# Fitting a nanobody to a sarcosine oxidase gamma subunit

A serine on a loop of the target offers both its backbone and its hydroxyl to the binder for hydrogen bonding. The target is a Jannaschia protein of the sarcosine oxidase gamma subunit family, and the binder is a nanobody. Every structure and binding outcome here is a computer prediction, and none comes from an experiment.

Target sequence: MSEITRVTDLGMITLRGDLATLSGAVEAATGCDAPDTRMMTASGDFRCLWMSPDELLVTCRRDDASELARRLSAALSDGFATVAEVTDARAVFDVSGPHRAAALAKLMPVDFAALAEAEVRRTRLAQVAAACWDEGDRYRVVCFRSVQDYVEAALRNAARGPFPAAFRA

Starting nanobody: QVQLVETGGGLVQPGGSLKLSCAASGSTSGIYAMGWYRQAPGKQRELVATMMIDGYISSEDSVKGRFTISRDNAKNTVYLQMNSLKPEDTAVYYCNAVKLTEYGTEYWGQGTQVTVSS

Predicted starting complex, target first:
Amino acid sequence: MSEITRVTDLGMITLRGDLATLSGAVEAATGCDAPDTRMMTASGDFRCLWMSPDELLVTCRRDDASELARRLSAALSDGFATVAEVTDARAVFDVSGPHRAAALAKLMPVDFAALAEAEVRRTRLAQVAAACWDEGDRYRVVCFRSVQDYVEAALRNAARGPFPAAFRA
Amino acid sequence: QVQLVETGGGLVQPGGSLKLSCAASGSTSGIYAMGWYRQAPGKQRELVATMMIDGYISSEDSVKGRFTISRDNAKNTVYLQMNSLKPEDTAVYYCNAVKLTEYGTEYWGQGTQVTVSS
């Protein structure tokens, strides 16, 4: 049975600017390597996600987010980068269970069978923008907080089946 | 580029009412949700109420029954009718819009102050 879980312990910092410059500061602060296009990197509890040609998202424990945002802001203060903690401006959901790929495929134009282990897809979820990536036993979905109830309802509806046999995980 | 302009803030006594307005201008095609956040001094910004372009509404539990979000489709304007105001509703209220672009884009207004005090 597929399960939808709201994630509330994740800290999030968005960085905009030149990706090489951003990645250097992120690596120094977290140990995450620079991600390739549409990929993520990880170090301990940290993830660094490629979100667009000029944007990275860094995730961490919620309690670490404010301090990490301050460190990144200081490291990038001499450039044209922007750093913002977005923990309370985003909503995060985990989609788990044996039909998780089939459930998400109802909503997102993503071939989950071909999704690479560290691949990040920032695209449409139903009528809204979202990002998703594989966390091993679940997919993680991030959206703007302003659409969180719409996204939660869509995910829970998609998780209830029926599921075509072709979407079995 | 989208610009959001809030109006309607002010000083009001407990139990009073205010109606906030947020007008979107510029490249508004593709906006799929608009709504309101608020931020009290020393607090984090929190979602208050939002409306999807299809009419789907959600709001924070603490304001349900007191605040009503509505929209004028012809004017790309959302409103927040705020009734039975309490001192804890004192905050800067920010309009927010999200637009469907290749990667999704979020816009913020400059905010309007609401002060509820006797």

Numbering runs sequentially along each chain, without an antibody scheme. The serine is target Ser146, met at the start by binder Tyr37, Thr50 and Asn96. The site also includes the target's hydrophobic Val128, Phe144 and Val147 and its charged Arg90, Arg122, Arg124 and Asp149. Each mutant is made from, and compared with, the working design, meaning the best one so far.

## 1. Y56F

Problem: What happens when binder Tyr56, in CDR2, loses its hydroxyl to become phenylalanine?

Solution: The mutant scores above the starting nanobody and becomes the working design. Either ring rests against target Asp149 and Tyr150, so the hydroxyl appears dispensable. Elsewhere, binder Tyr37 gains a hydrogen bond to the target's Ser146 side chain, which may contribute.

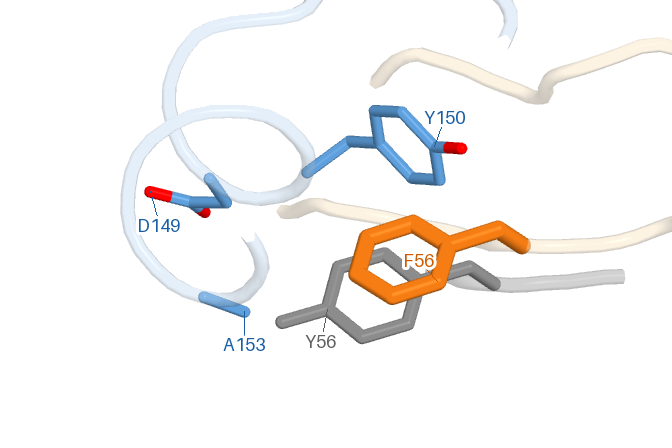
Y56F beside target Asp149, Tyr150 and Ala153, with the old side chain gray, the new one orange and target residues blue. Each close-up shows one of several predicted models, with close polar atoms joined by dashes; the text follows the consensus of the predictions, so the two can differ.

## 2. N96Q

Problem: Glutamine lengthens binder Asn96, in CDR3, by one carbon. How does the mutant fare?

Solution: Predicted affinity is lower, so Asn96 stays. Both amides hydrogen-bond to target Ser146, but in the mutant binder Tyr37 loses its bond to that serine's side chain. The longer residue may disturb the local geometry, and new packing elsewhere against target Glu85, Ala89 and Ala129 does not compensate.

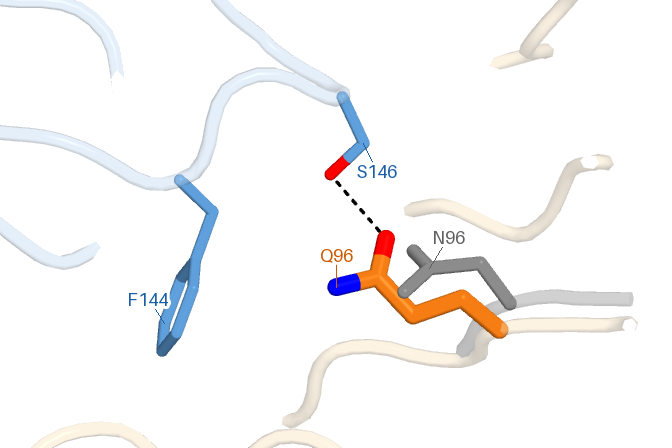
N96Q with target Phe144 and Ser146.

## 3. T105P

Problem: What does proline do in place of binder Thr105, in CDR3?

Solution: The mutant scores far below the working design and is set aside. Threonine only grazes target Phe144, yet with proline the complex cannot be modelled reliably. Proline restricts the backbone and removes its amide hydrogen, which may distort the loop.

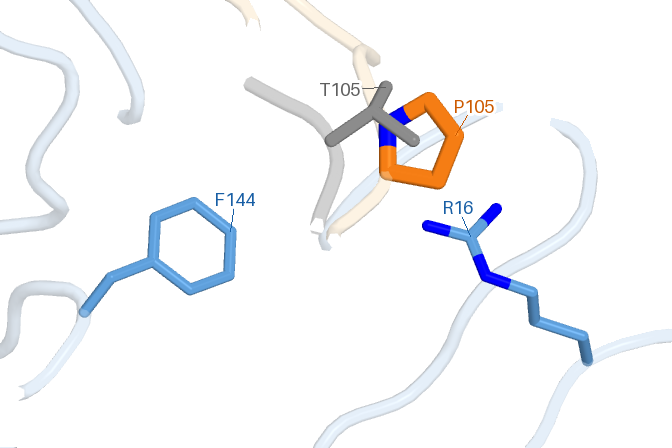
T105P with target Arg16 and Phe144.

## 4. Y32W

Problem: Binder Tyr32, in CDR1, becomes tryptophan. What follows from this exchange of aromatics?

Solution: The mutant is predicted to bind far worse, and Tyr32 remains. Tyrosine lies against target Val128 and Val147 and hydrogen-bonds to the Ala129 backbone. Tryptophan yields no dependable binding arrangement, perhaps because its larger ring system fits poorly and lacks the hydroxyl.

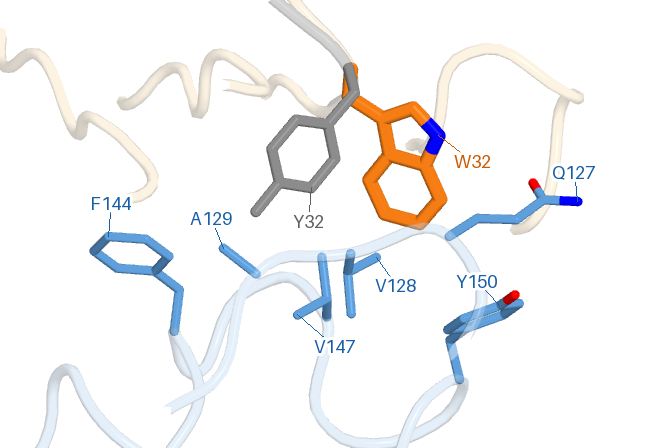
Y32W among target residues including Val128, Ala129 and Val147.

## 5. S58D

Problem: How does a negative charge at binder Ser58, in CDR2, affect the prediction?

Solution: The mutant scores below the working design and is dropped. Serine touches and hydrogen-bonds to target Asp149, whereas aspartate forms a salt bridge with target Arg145 and a hydrogen bond with Gln148. Although other contacts also appear, binder Tyr37 and Thr50 lose their hydrogen bonds to target Ser146. Repulsion from Asp149 plausibly shifts the binder.

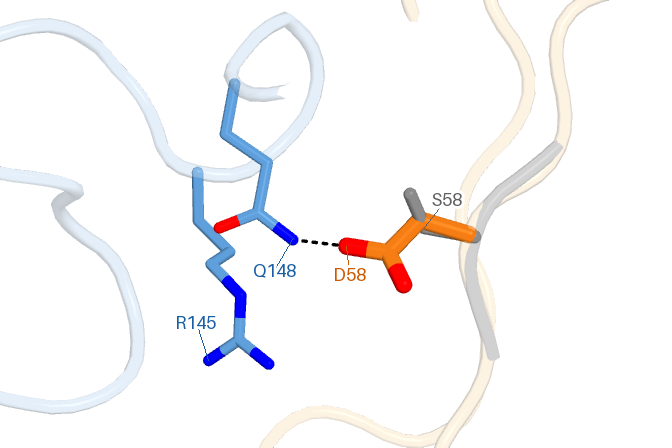
S58D with target Arg145 and Gln148, the old binder laid onto the new pose.

## 6. T50Y

Problem: What if binder Thr50, in CDR2, becomes tyrosine?

Solution: Predicted affinity is far lower, so Thr50 is retained. Threonine sits against target Ser146 and hydrogen-bonds to its backbone. The mutant has no trustworthy placement on the target, suggesting that this close approach leaves no room for a ring.

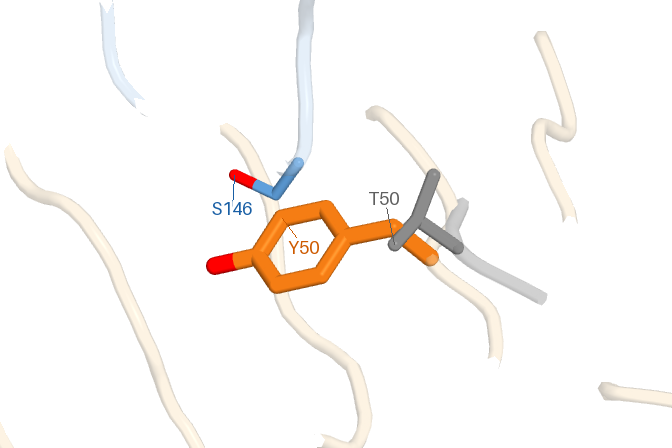
T50Y with target Ser146.

## 7. G104Y

Problem: Binder Gly104, in CDR3, acquires a tyrosine side chain. Where does this mutant score?

Solution: It scores far below the working design and is discarded. Glycine makes a backbone hydrogen bond to target Arg122, while the mutant complex is too uncertain to interpret. The ring may crowd the place where CDR3 meets the target.

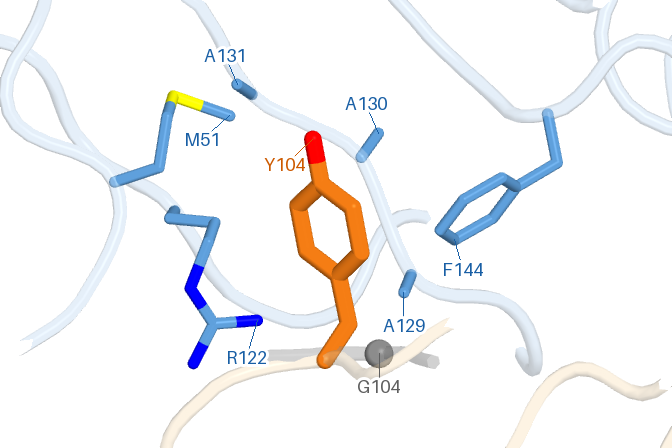
G104Y among target residues including Met51, Arg122, Ala129 and Phe144.

## 8. Y103E

Problem: What is the effect of glutamate in place of binder Tyr103, in CDR3?

Solution: The mutant is predicted to bind far worse, and Tyr103 stays. Tyrosine nestles against target Trp50, Ser52, Pro53 and Arg122, with a backbone hydrogen bond to that arginine. No reliable complex emerges with glutamate, whose charge is probably a poor replacement for a broad ring, even near an arginine.

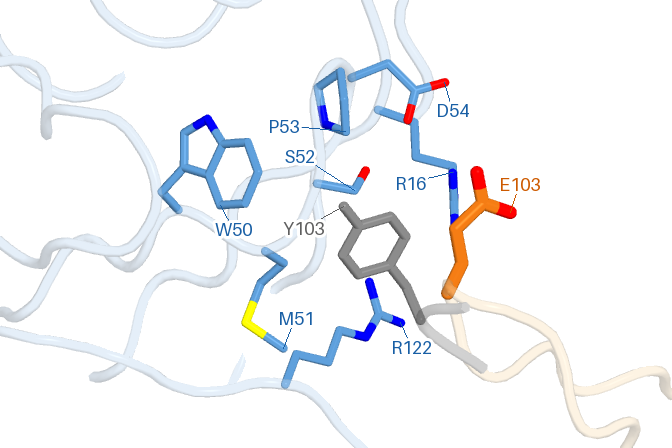
Y103E among target residues including Trp50, Ser52, Pro53 and Arg122.

## 9. V98F

Problem: Binder Val98, in CDR3, becomes phenylalanine. How do the two hydrophobic residues compare?

Solution: Predicted affinity is much lower with phenylalanine, so valine is kept. Val98 already contacts target Phe144, and the mutant cannot be placed with confidence. The added bulk likely overfills the space.

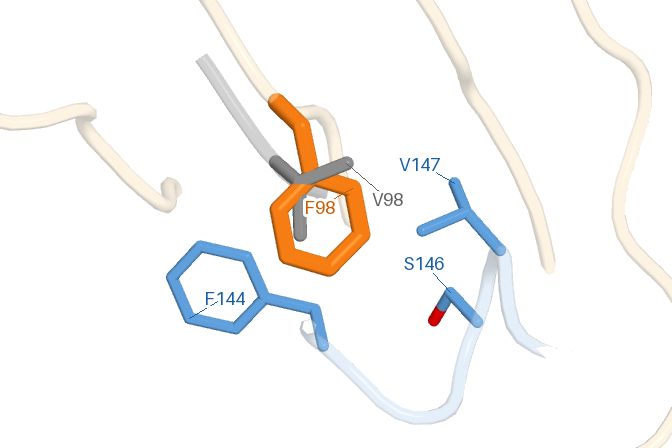
V98F with target Phe144, Ser146 and Val147.

## 10. G104H

Problem: What does histidine do in place of binder Gly104?

Solution: The mutant scores far below the working design and is not kept. Histidine preserves the backbone hydrogen bond to target Arg122 and adds packing against Arg122, Thr123 and Ala129. However, binder Tyr103 no longer packs against Arg122, and binder Tyr37 and Asn96 lose their bonds to the target's Ser146 side chain. The ring seems to make its contacts at the expense of others.

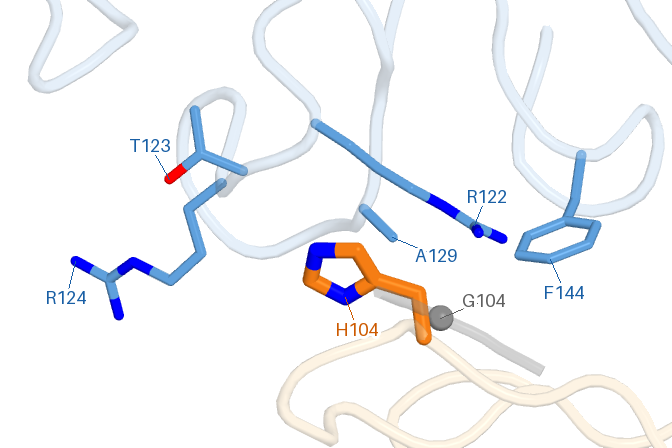
G104H with target Arg122, Thr123, Arg124, Ala129 and Phe144.

## 11. E102Y

Problem: Binder Glu102, in CDR3, trades its charge for a tyrosine ring. What changes?

Solution: Predicted affinity is about the same, and the working design stands. Glutamate merely brushes target Arg122, and tyrosine finds no lasting partner. Binder Leu100 gains contact with target Ala129, to no evident benefit.

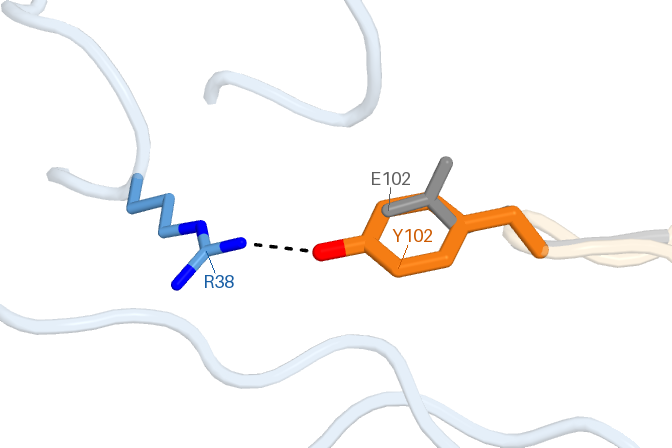
E102Y with target Arg38.

## 12. I53D

Problem: How does the design respond when binder Ile53, in CDR2, becomes aspartate?

Solution: The mutant scores roughly level with the working design and is not adopted. Neither residue has a persistent contact with the target, which probably explains why so sharp a chemical change matters so little.

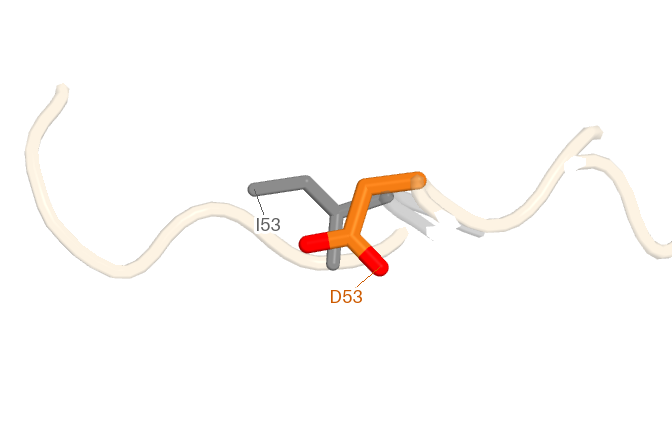
I53D, with no target residue near enough to draw.

## 13. E106Q

Problem: What happens when binder Glu106, in CDR3, becomes its neutral counterpart, glutamine?

Solution: The mutant is predicted to bind far worse, so Glu106 remains. Glutamate forms a salt bridge with target Arg90 and leans on Phe144, while glutamine gives no convincing complex. Since the two are nearly the same size, the lost charge is the likely cause.

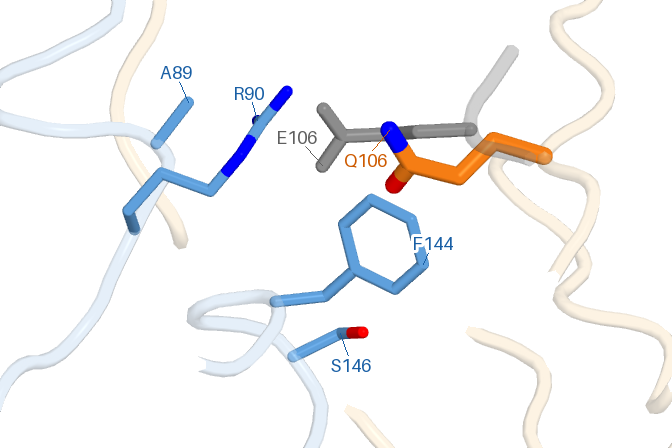
E106Q with target Ala89, Arg90, Phe144 and Ser146.

## 14. A33V

Problem: Valine adds two methyl groups to binder Ala33, in CDR1. What is the result?

Solution: Predicted affinity is higher, and A33V joins Y56F in the working design. Alanine scarcely reaches target Val147, whereas valine packs against both Ser146 and Val147. Filling this space apparently outweighs the loss of the hydrogen bonds from binder Tyr37 and Asn96 to the Ser146 side chain.

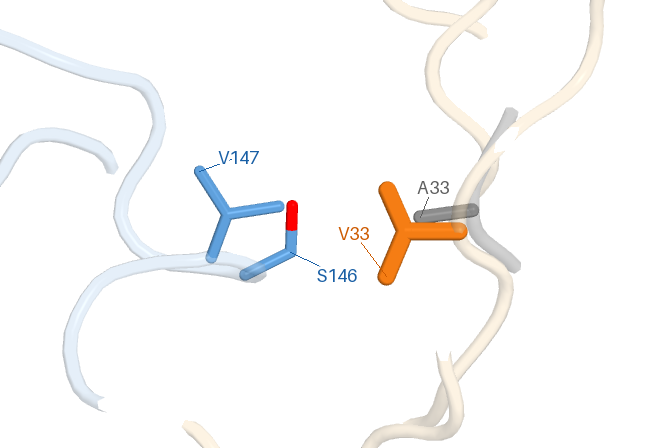
A33V with target Ser146 and Val147.

## 15. Y103Q

Problem: How does glutamine fare in place of binder Tyr103?

Solution: The mutant scores below the working design, which keeps tyrosine. Glutamine retains the packing against target Ser52 and Arg122 and the backbone hydrogen bond to Arg122, but loses contact with Pro53. Together with Y103E, this suggests that the patch prefers a flat ring to a flexible polar chain.

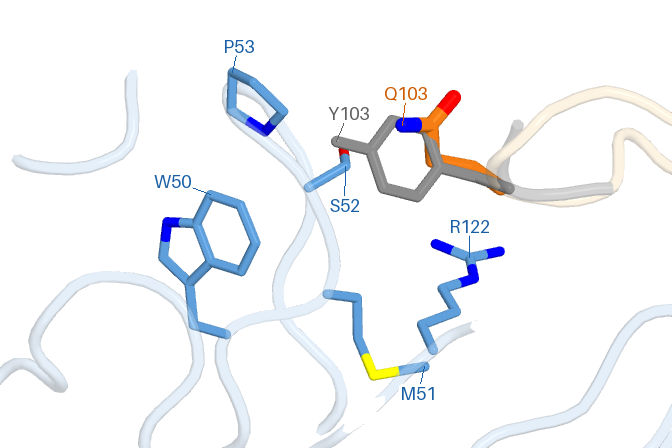
Y103Q with target Trp50, Met51, Ser52, Pro53 and Arg122.

## 16. G104D

Problem: What if binder Gly104 becomes aspartate?

Solution: The mutant is predicted to bind better, and G104D is carried forward. In the design it replaces, glycine only skims target Arg122, Ala129 and Phe144. Aspartate makes a backbone hydrogen bond to Arg122, rests on Ala129 and forms a salt bridge with target Arg124. Binder Tyr37 and Asn96 also regain their bonds to the target's Ser146 side chain. A short acid seems to suit this basic spot where rings do not, though the rings were tried before A33V was in place.

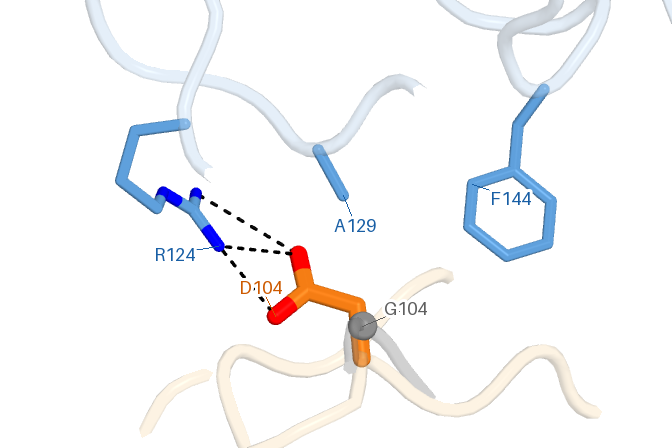
G104D with target Arg124, Ala129 and Phe144.

## 17. V33A

Problem: With Asp104 now in the binder, what happens if its Val33 returns to alanine?

Solution: Predicted affinity is lower, so Val33 stays. Packing against target Ser146 and Val147 shrinks to a faint touch on Val147, and a new contact between binder Met52 and target Val128 does not make up for it. Valine thus appears to help with either glycine or aspartate at position 104.

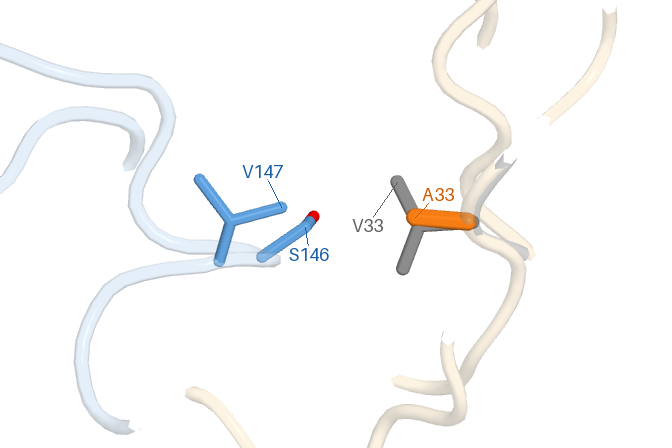
V33A with target Ser146 and Val147.

## What this target wants

The best design carries Y56F, A33V and G104D. It scores far above the starting nanobody, and its interface is predicted with confidence.

Final nanobody: QVQLVETGGGLVQPGGSLKLSCAASGSTSGIYVMGWYRQAPGKQRELVATMMIDGFISSEDSVKGRFTISRDNAKNTVYLQMNSLKPEDTAVYYCNAVKLTEYDTEYWGQGTQVTVSS

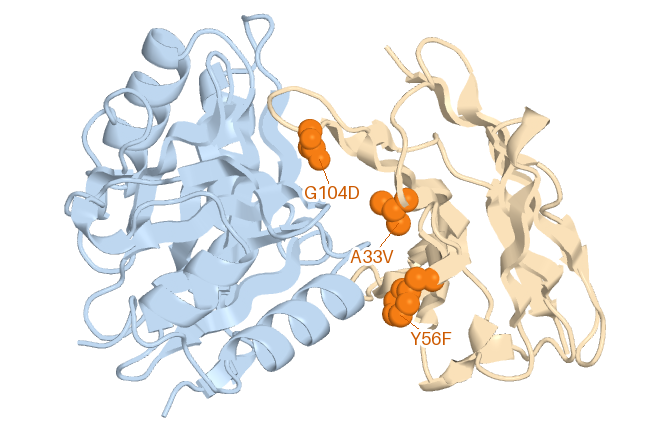
The whole final complex, with the target pale blue, the binder pale orange and the side chains that differ from the start as orange spheres.

Around the target's Phe144 to Val147 loop, the predictions favor compact binder residues: valine at 33 and 98 for packing, with Thr50 and Asn96 joining framework Tyr37 in hydrogen bonds to target Ser146. They favor acids at binder positions 104 and 106, facing target Arg124 and Arg90, and neutral Ser58 opposite target Asp149. The preferred binder aromatics are Tyr103 on the target patch around Pro53, Tyr32 on target Val128 and Phe56 against target Asp149.

The predictions disfavor rings at binder positions 50, 98 and 104, tryptophan at 32, a longer amide at 96 and proline at 105. They also count against an acid at 58, a flexible polar chain at 103 and loss of the charge at 106. Positions 53 and 102, which have little or no contact with the target, each tolerate the one substitution tried.